The target, 5-hydroxyisourate hydrolase from Paenibacillaceae, asks a binder to handle two kinds of chemistry side by side. Its strands carry the greasy Leu10, Leu12 and Leu112, while the same site holds polar His8 and charged Asp44 and Arg46. Covering hydrocarbon is usually favorable, but polar groups that lose their water need new partners.

The binder is a nanobody, numbered sequentially along its chain. All structures and outcomes here are computed, not measured.

Target sequence: MSGRLTTHVLDLSRGIPATGLTLQLWKLTDGISKLLCEEVTNNDGRLNAPLLEGREMEAGCYELLFMVGDYYRRADAKASADTQREMSFFLEQIPIRFHIESSMQHYHVPLLVAPGGYSTYRGS

Starting nanobody: QLQLVESGGGLVQAGGSLRLSCTASGSADVMGWFRQGPGKEREFVAYIIVVNGRTYYADSVKGRFTISRDNAKNTLYLQMNSLKSEDTAVYYCAAFNDSGQSGFVWGKGTRVTVSS

Predicted complex (target, then binder):
Amino acid sequence: MSGRLTTHVLDLSRGIPATGLTLQLWKLTDGISKLLCEEVTNNDGRLNAPLLEGREMEAGCYELLFMVGDYYRRADAKASADTQREMSFFLEQIPIRFHIESSMQHYHVPLLVAPGGYSTYRGS
Amino acid sequence: QLQLVESGGGLVQAGGSLRLSCTASGSADVMGWFRQGPGKEREFVAYIIVVNGRTYYADSVKGRFTISRDNAKNTLYLQMNSLKSEDTAVYYCAAFNDSGQSGFVWGKGTRVTVSS
């Protein structure tokens, strides 16, 4: 069975999945970044399909870019619209750069995020 | 079904210390503590990533609280030092399994009251 690339985003400040968070997958070749896709997390903080699967699974250097600032602005919906637009966050975008060594392996790259910090690890 | 049981809450004077425990009935990828003060929303306190032991703390508790885990006993701890009145809350153990669920599993909570 071919491998897959997946992610999962958890909003640690609220203890919930990060719903509606925009992320991008880039492939890095010889110093050039190519956008492969842009996705939005579902109600479980996951994507409805893997980021890469089947023939799209290729070895190489990749970067996931998570738009956490936009997520936080939307999550503070009880703040006024003017306040939302003026808000800035210490972490606006979070890049996670990693290697896929084998197209036959599963790679799960979750993001645990709070406004002042984040963690990632290779999951299952 | 993963279940979490907290213990160790109580009444303590400001400046004092208290250690909370949380025993888990199964495996988790991330374990942590949240708290909810009277009339407030639940807020993050600390977490530990089980596979590598990395920890992260909310700014309000950094340097005073220490999260740790005993893998053999499947037990999560929160050592709380230099307690302040604003630490008064119900403390909830939380756990997350990447493979099984969309969010955190929560314990019932243990009360901590810090008197001045």

## Design 1: F96H

Say we put F96H into the binder: gain, loss, or no real change in predicted binding? A gain, and the change is carried forward.

At the start of the binder's CDR3 loop, Phe96 rests against target His8 and Leu10. Histidine keeps the Leu10 contact and hydrogen-bonds to His8, while binder Asp98 trades its bonds to target His8 and His108 for one to Tyr121. A compact polar ring may suit this border between greasy and polar surface.

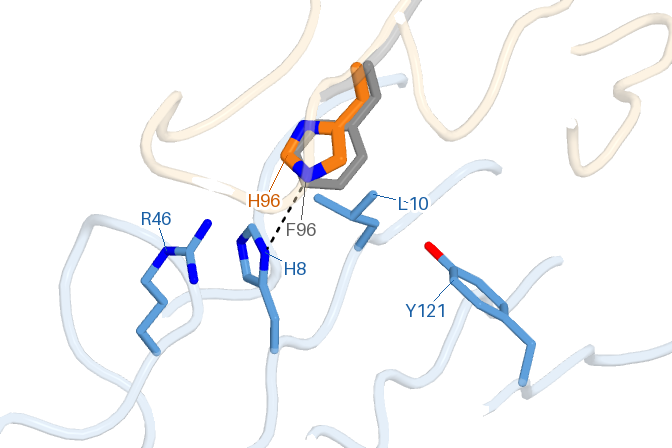
F96H near target His8, Leu10, Arg46 and Tyr121, with the old side chain gray, the new one orange and target residues blue. Throughout, dashed lines are the polar contacts of just the one model drawn; the discussion ignores those that don't recur across predictions.

## Design 2: G103M

G103M binds better than the best design so far: agree or disagree? Disagree; it is predicted to bind worse.

Gly103 in CDR3 only grazes target Pro17, whereas methionine packs against it. The added contact does not explain the loss, but the loop may need glycine's flexibility or small size. Glycine stays.

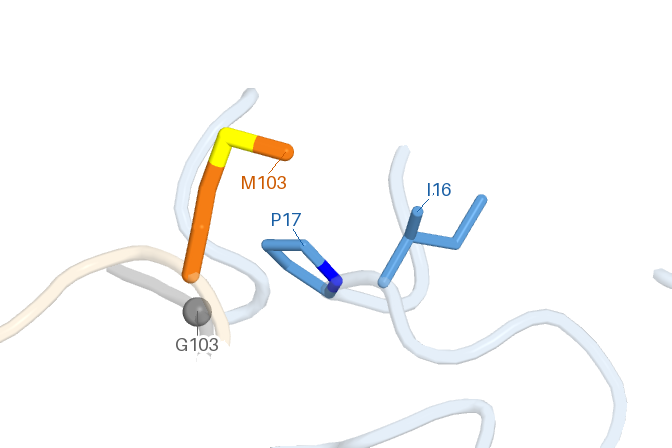
G103M beside target Ile16 and Pro17.

## Design 3: G100W

Does G100W impair binding? No; predicted binding is about the same, and the change is not kept.

In CDR3, a faint contact with target Arg46 becomes a backbone hydrogen bond, while binder His96 loses its bond to target His8. The two effects may cancel, and the large ring finds no steady packing.

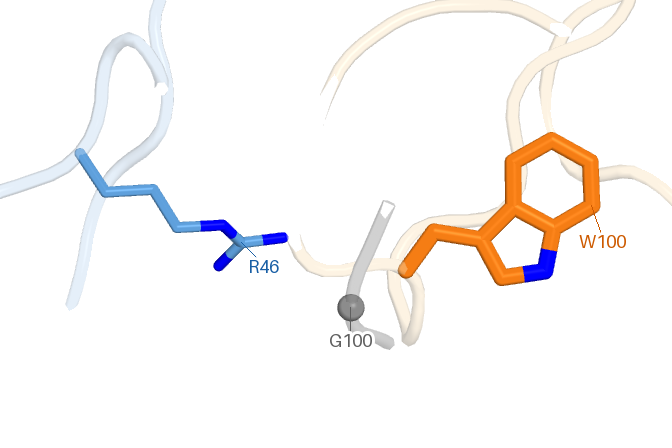
G100W beside target Arg46.

## Design 4: R54S+Q101D

Is R54S+Q101D an improvement or a regression on the best design so far? A predicted improvement, and both changes are kept.

Position 54 in CDR2 makes no lasting target contact as either residue. In CDR3, Gln101 only brushes target His8 and Arg46, but Asp101 forms a backbone hydrogen bond to Arg46. Its negative charge may also suit that arginine, although this design cannot assign credit to either change.

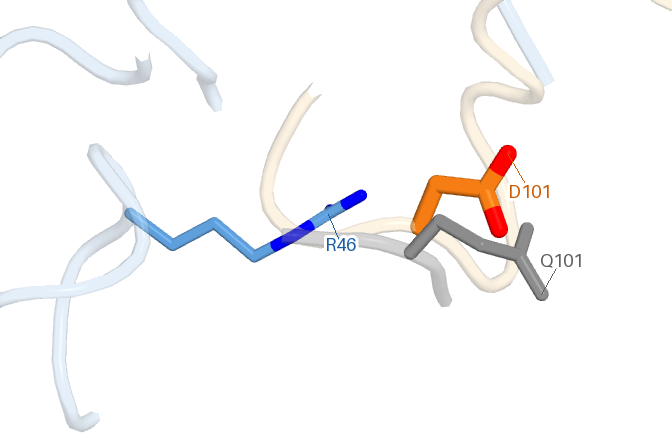
Q101D beside target Arg46.

## Design 5: Y47L

Is Y47L deleterious to binding? No; it is predicted to be advantageous, and it is carried forward.

Binder Tyr47, at the edge of CDR2, lies against target Leu12, Leu112 and Ser119 and hydrogen-bonds to the serine. Leucine keeps only the two leucine contacts. Binder Tyr56 takes over from Phe34 on target Leu12, giving up Ala114 and Pro115. A better fit among the leucines plausibly outweighs the lost hydrogen bonds.

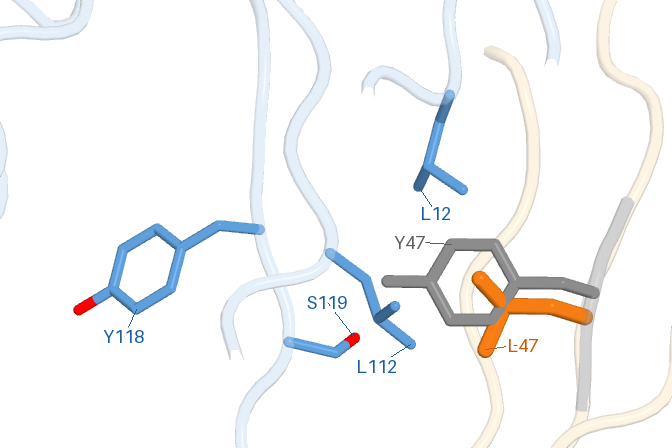
Y47L among target Leu12, Leu112, Tyr118 and Ser119.

## Design 6: L47F+H96M

Say we introduce L47F+H96M: gain, loss, or no real change? A large predicted loss, so neither change is kept.

Binder Phe47 still touches target Leu12 but loses Leu112. Met96 meets target Leu10 as histidine does, though without a polar ring. Either change, or both, could be responsible.

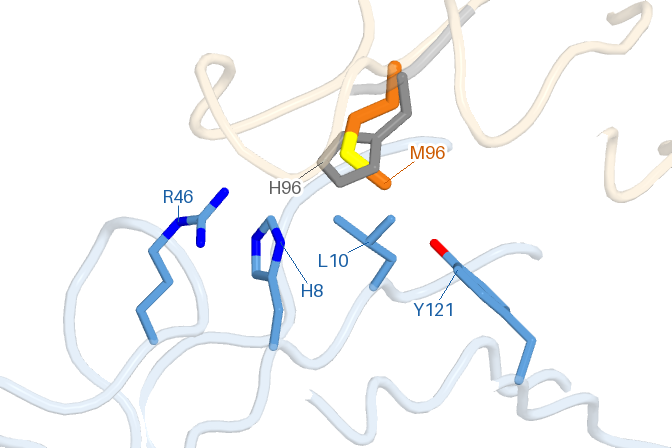
H96M near target His8, Leu10, Arg46 and Tyr121.

## Design 7: N52M

N52M makes a better binder than the best design so far: agree or disagree? Disagree; its computed binding is far worse.

Asn52 in CDR2 skims target Tyr121, and methionine has no steady contact, while binder Asp98 gains packing against target Ser124. These small shifts do not explain so large a drop. Asparagine stays.

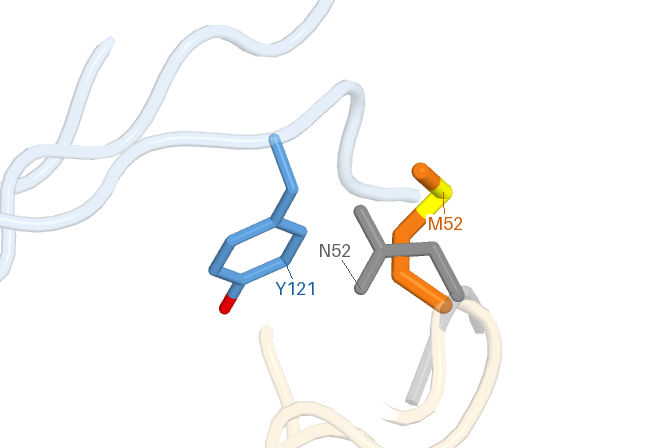
N52M near target Tyr121.

## Design 8: S102F

Does S102F impair binding? Yes, predicted binding is badly impaired, and the change is dropped.

Ser102 in CDR3 sits against target Asp44 and makes a backbone hydrogen bond to His8. Phenylalanine spreads across target Pro17, Asn43 and Asp44, and its backbone bonds to Asp44 instead. The bond to target Arg46 also moves from binder Asp101 to Gly100, suggesting that the ring pushes the loop out of position.

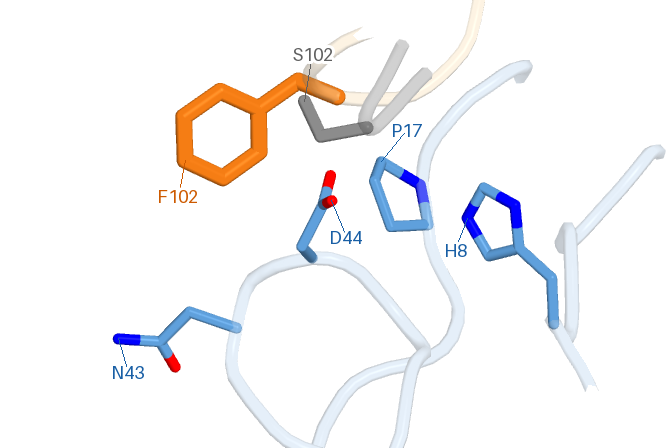
S102F among target His8, Pro17, Asn43 and Asp44.

## Design 9: L47F+S99F

Is L47F+S99F an improvement or a regression? A regression in modelled binding, so both changes are set aside.

Binder Phe47 again keeps target Leu12 and loses Leu112. Position 99 in CDR3 hardly reaches target Arg46 and Ser124 with either side chain. The lost leucine contact is a reasonable suspect, but L47F is not tested alone.

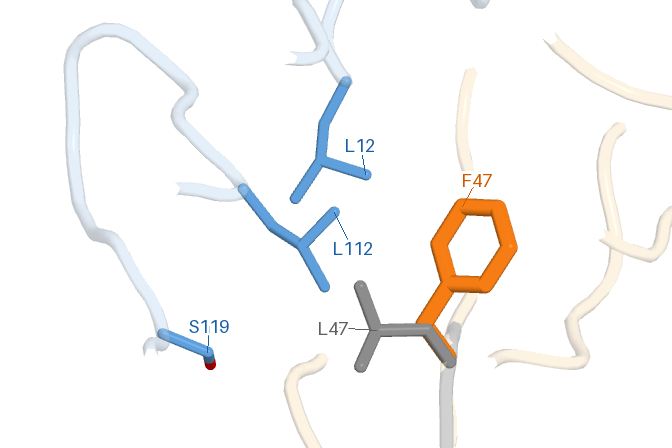
L47F near target Leu12, Leu112 and Ser119.

## Design 10: H96N

Is H96N deleterious to binding? Yes, strongly so in the prediction, and histidine stays.

Both residues touch target Leu10, so the contacts offer no clear explanation. Polarity alone seems insufficient at binder position 96, where the shape of the histidine ring may matter too.

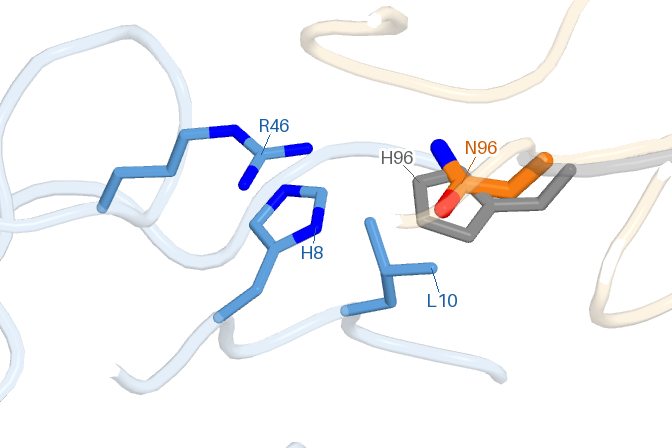
H96N near target His8, Leu10 and Arg46.

## Design 11: F104T

Say we build in F104T: gain, loss, or no real change? A large loss of predicted binding, and the change is discarded.

Phe104, late in CDR3, covers target Leu10, Leu12 and Gly15. Threonine replaces that packing with a hydrogen bond to the Gly15 backbone, and binder Asp101 and Ser102 lose their backbone bonds to the target. The ring probably both buries the greasy patch and steadies the loop.

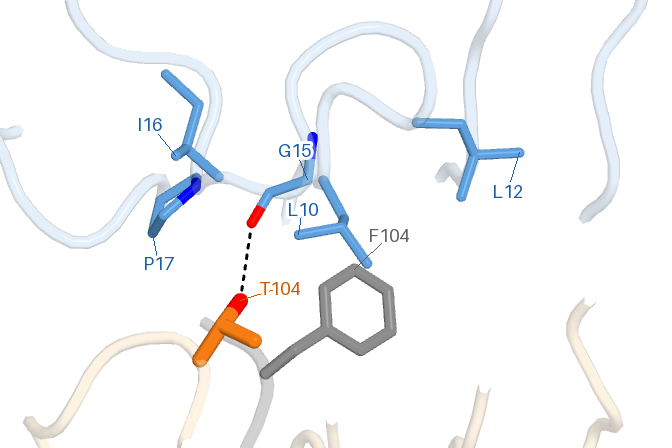
F104T against target Leu10, Leu12, Gly15, Ile16 and Pro17.

## Design 12: H96F+D98S

H96F+D98S outbinds the best design so far: agree or disagree? Disagree; it is expected to bind far worse and is not kept.

Binder Phe96 adds packing against target His8, but reverses the favorable change of design 1. Binder Ser98 keeps bonds to target Arg46 and Tyr121 and adds one to His8, yet loses aspartate's contacts with His108 and Ser124. Binder Leu47 also slips off target Leu112. Both changes may contribute.

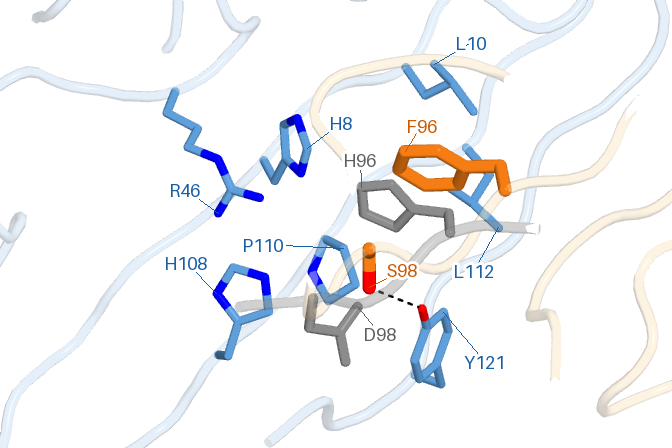
H96F+D98S among target His8, Leu10, Arg46, His108, Leu112 and Tyr121.

## Design 13: S99V+G103L

Does S99V+G103L impair binding? Yes, the predicted damage is large, and neither change survives.

Binder position 99 stays at the fringe of the interface. Leu103 packs against target Pro17, but binder Asp101 and Ser102 lose their backbone bonds and Phe104 leaves target Leu10. As with G103M, a side chain here may distort the loop, though the valine could share the blame.

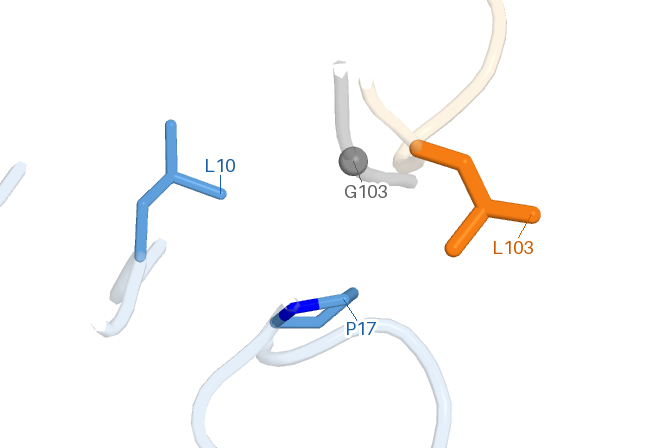
G103L near target Leu10 and Pro17.

## Design 14: D101L+S102Y

Is D101L+S102Y an improvement or a regression? A steep predicted regression, so the pair is dropped.

The binder loses the backbone bonds from position 101 to target Arg46 and from 102 to His8, and both new residues make only glancing contact. Side chains can influence backbone bonds, probably by setting how the loop lies.

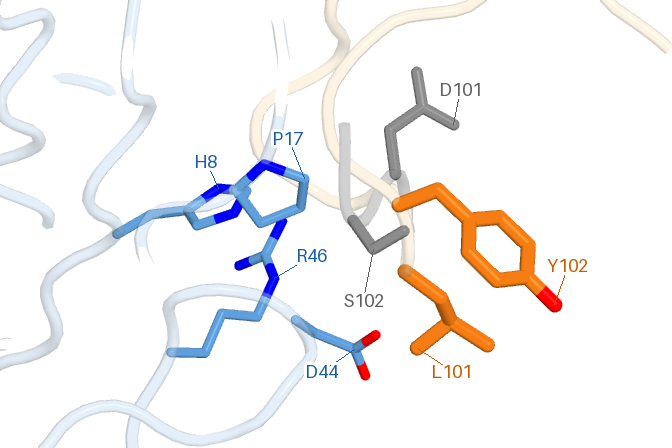
D101L+S102Y near target His8, Pro17, Asp44 and Arg46.

## Design 15: Y56R

Is Y56R deleterious to binding? No, it is predicted to be about neutral, and tyrosine stays.

Tyr56, at the far end of CDR2, touches target Leu12 and Gly117 and bonds to the Gly117 backbone. Arginine lies along Gly117 and Tyr118, bonding to the Tyr118 backbone and to Ser119. These new contacts appear to offset those given up.

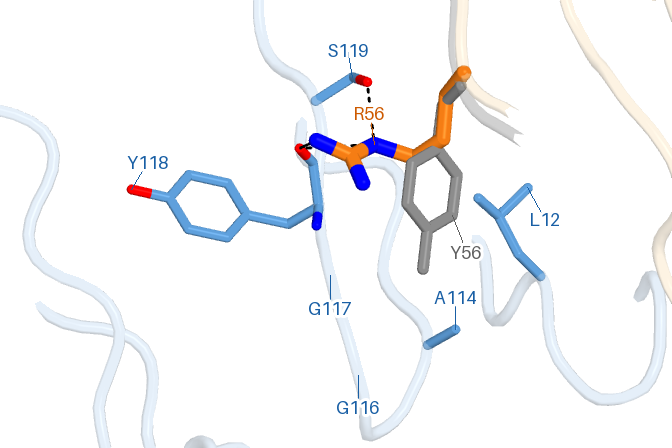
Y56R near target Leu12, Gly117, Tyr118 and Ser119.

## Design 16: S102E

Say we make S102E: gain, loss, or no real change? A large computed loss, so serine remains.

Binder Glu102 gives up both the backbone bond to target His8 and the packing against Asp44. Repulsion from Asp44 may contribute, but since designs with phenylalanine or tyrosine here also fare badly, size is the simpler shared explanation.

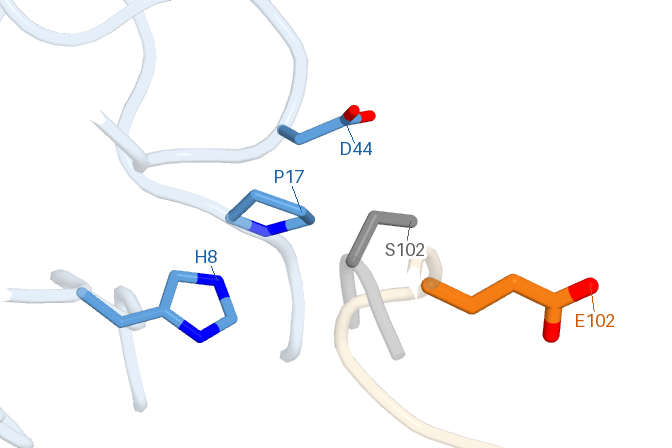
S102E near target His8, Pro17 and Asp44.

## Design 17: H96Y+D101Y

H96Y+D101Y binds better than the best design so far: agree or disagree? Disagree; it is modelled to bind worse and is set aside.

Binder Tyr96 keeps target Leu10 and adds packing and a hydrogen bond with His8. Tyr101 keeps the backbone bond to target Arg46 but lacks the negative charge, and binder Leu47 loses target Leu112. Either cost might outweigh the gains.

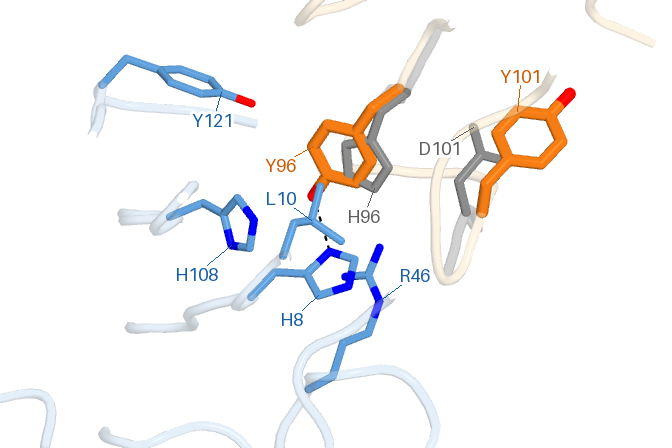
H96Y+D101Y among target His8, Leu10, Arg46, His108 and Tyr121.

## Design 18: L47R+H96Q

Does L47R+H96Q impair binding? Yes, predicted binding falls sharply, and neither change is kept.

Binder Arg47 retains target Leu12 and Leu112 and bonds to Ser119, while Gln96 touches target His8 as well as Leu10. The added contacts do not account for the fall. Burying a charge among leucines and removing the histidine ring are both plausible causes.

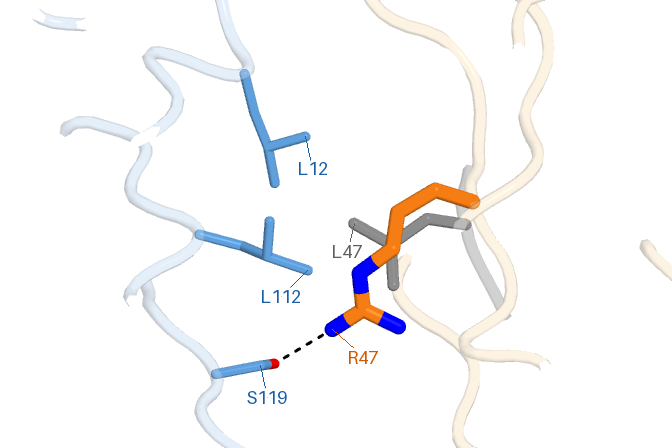
L47R near target Leu12, Leu112 and Ser119.

## What this target wants

The best design overall is design 5, which carries Y47L+R54S+F96H+Q101D. It is predicted to bind far better than the start, with a confidently modelled interface.

Final nanobody: QLQLVESGGGLVQAGGSLRLSCTASGSADVMGWFRQGPGKEREFVALIIVVNGSTYYADSVKGRFTISRDNAKNTLYLQMNSLKSEDTAVYYCAAHNDSGDSGFVWGKGTRVTVSS

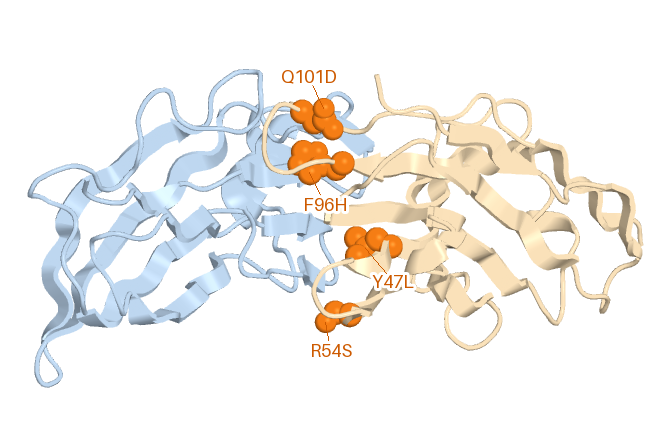
The whole final complex, with the target pale blue, the binder pale orange and the side chains that differ from the start as orange spheres.

The predictions favor a hydrophobic cover for the target's leucines, with binder Leu47 on Leu12 and Leu112 and the Phe104 ring over Leu10, Leu12 and Gly15. Binder Val30 and Ile49 extend that cover to target Leu112 and Tyr121, although neither is varied here. Binder position 56 accepts tyrosine or arginine.

On the polar side, they favor a CDR3 with histidine at 96, a small serine at 102 and glycine at 103. Binder Asp98 and Asp101 both make backbone bonds to target Arg46, and Asp98 also reaches His108, Tyr121 and Ser124, though support for each aspartate comes only from paired changes.

The predictions argue against bulk at binder positions 102 and 103, aromatic or charged residues at 47, and replacing Asn52 with methionine or Phe104 with threonine. Extra contacts alone are a poor guide here: the favored designs keep the leucines covered and the CDR3 backbone bonded to the target.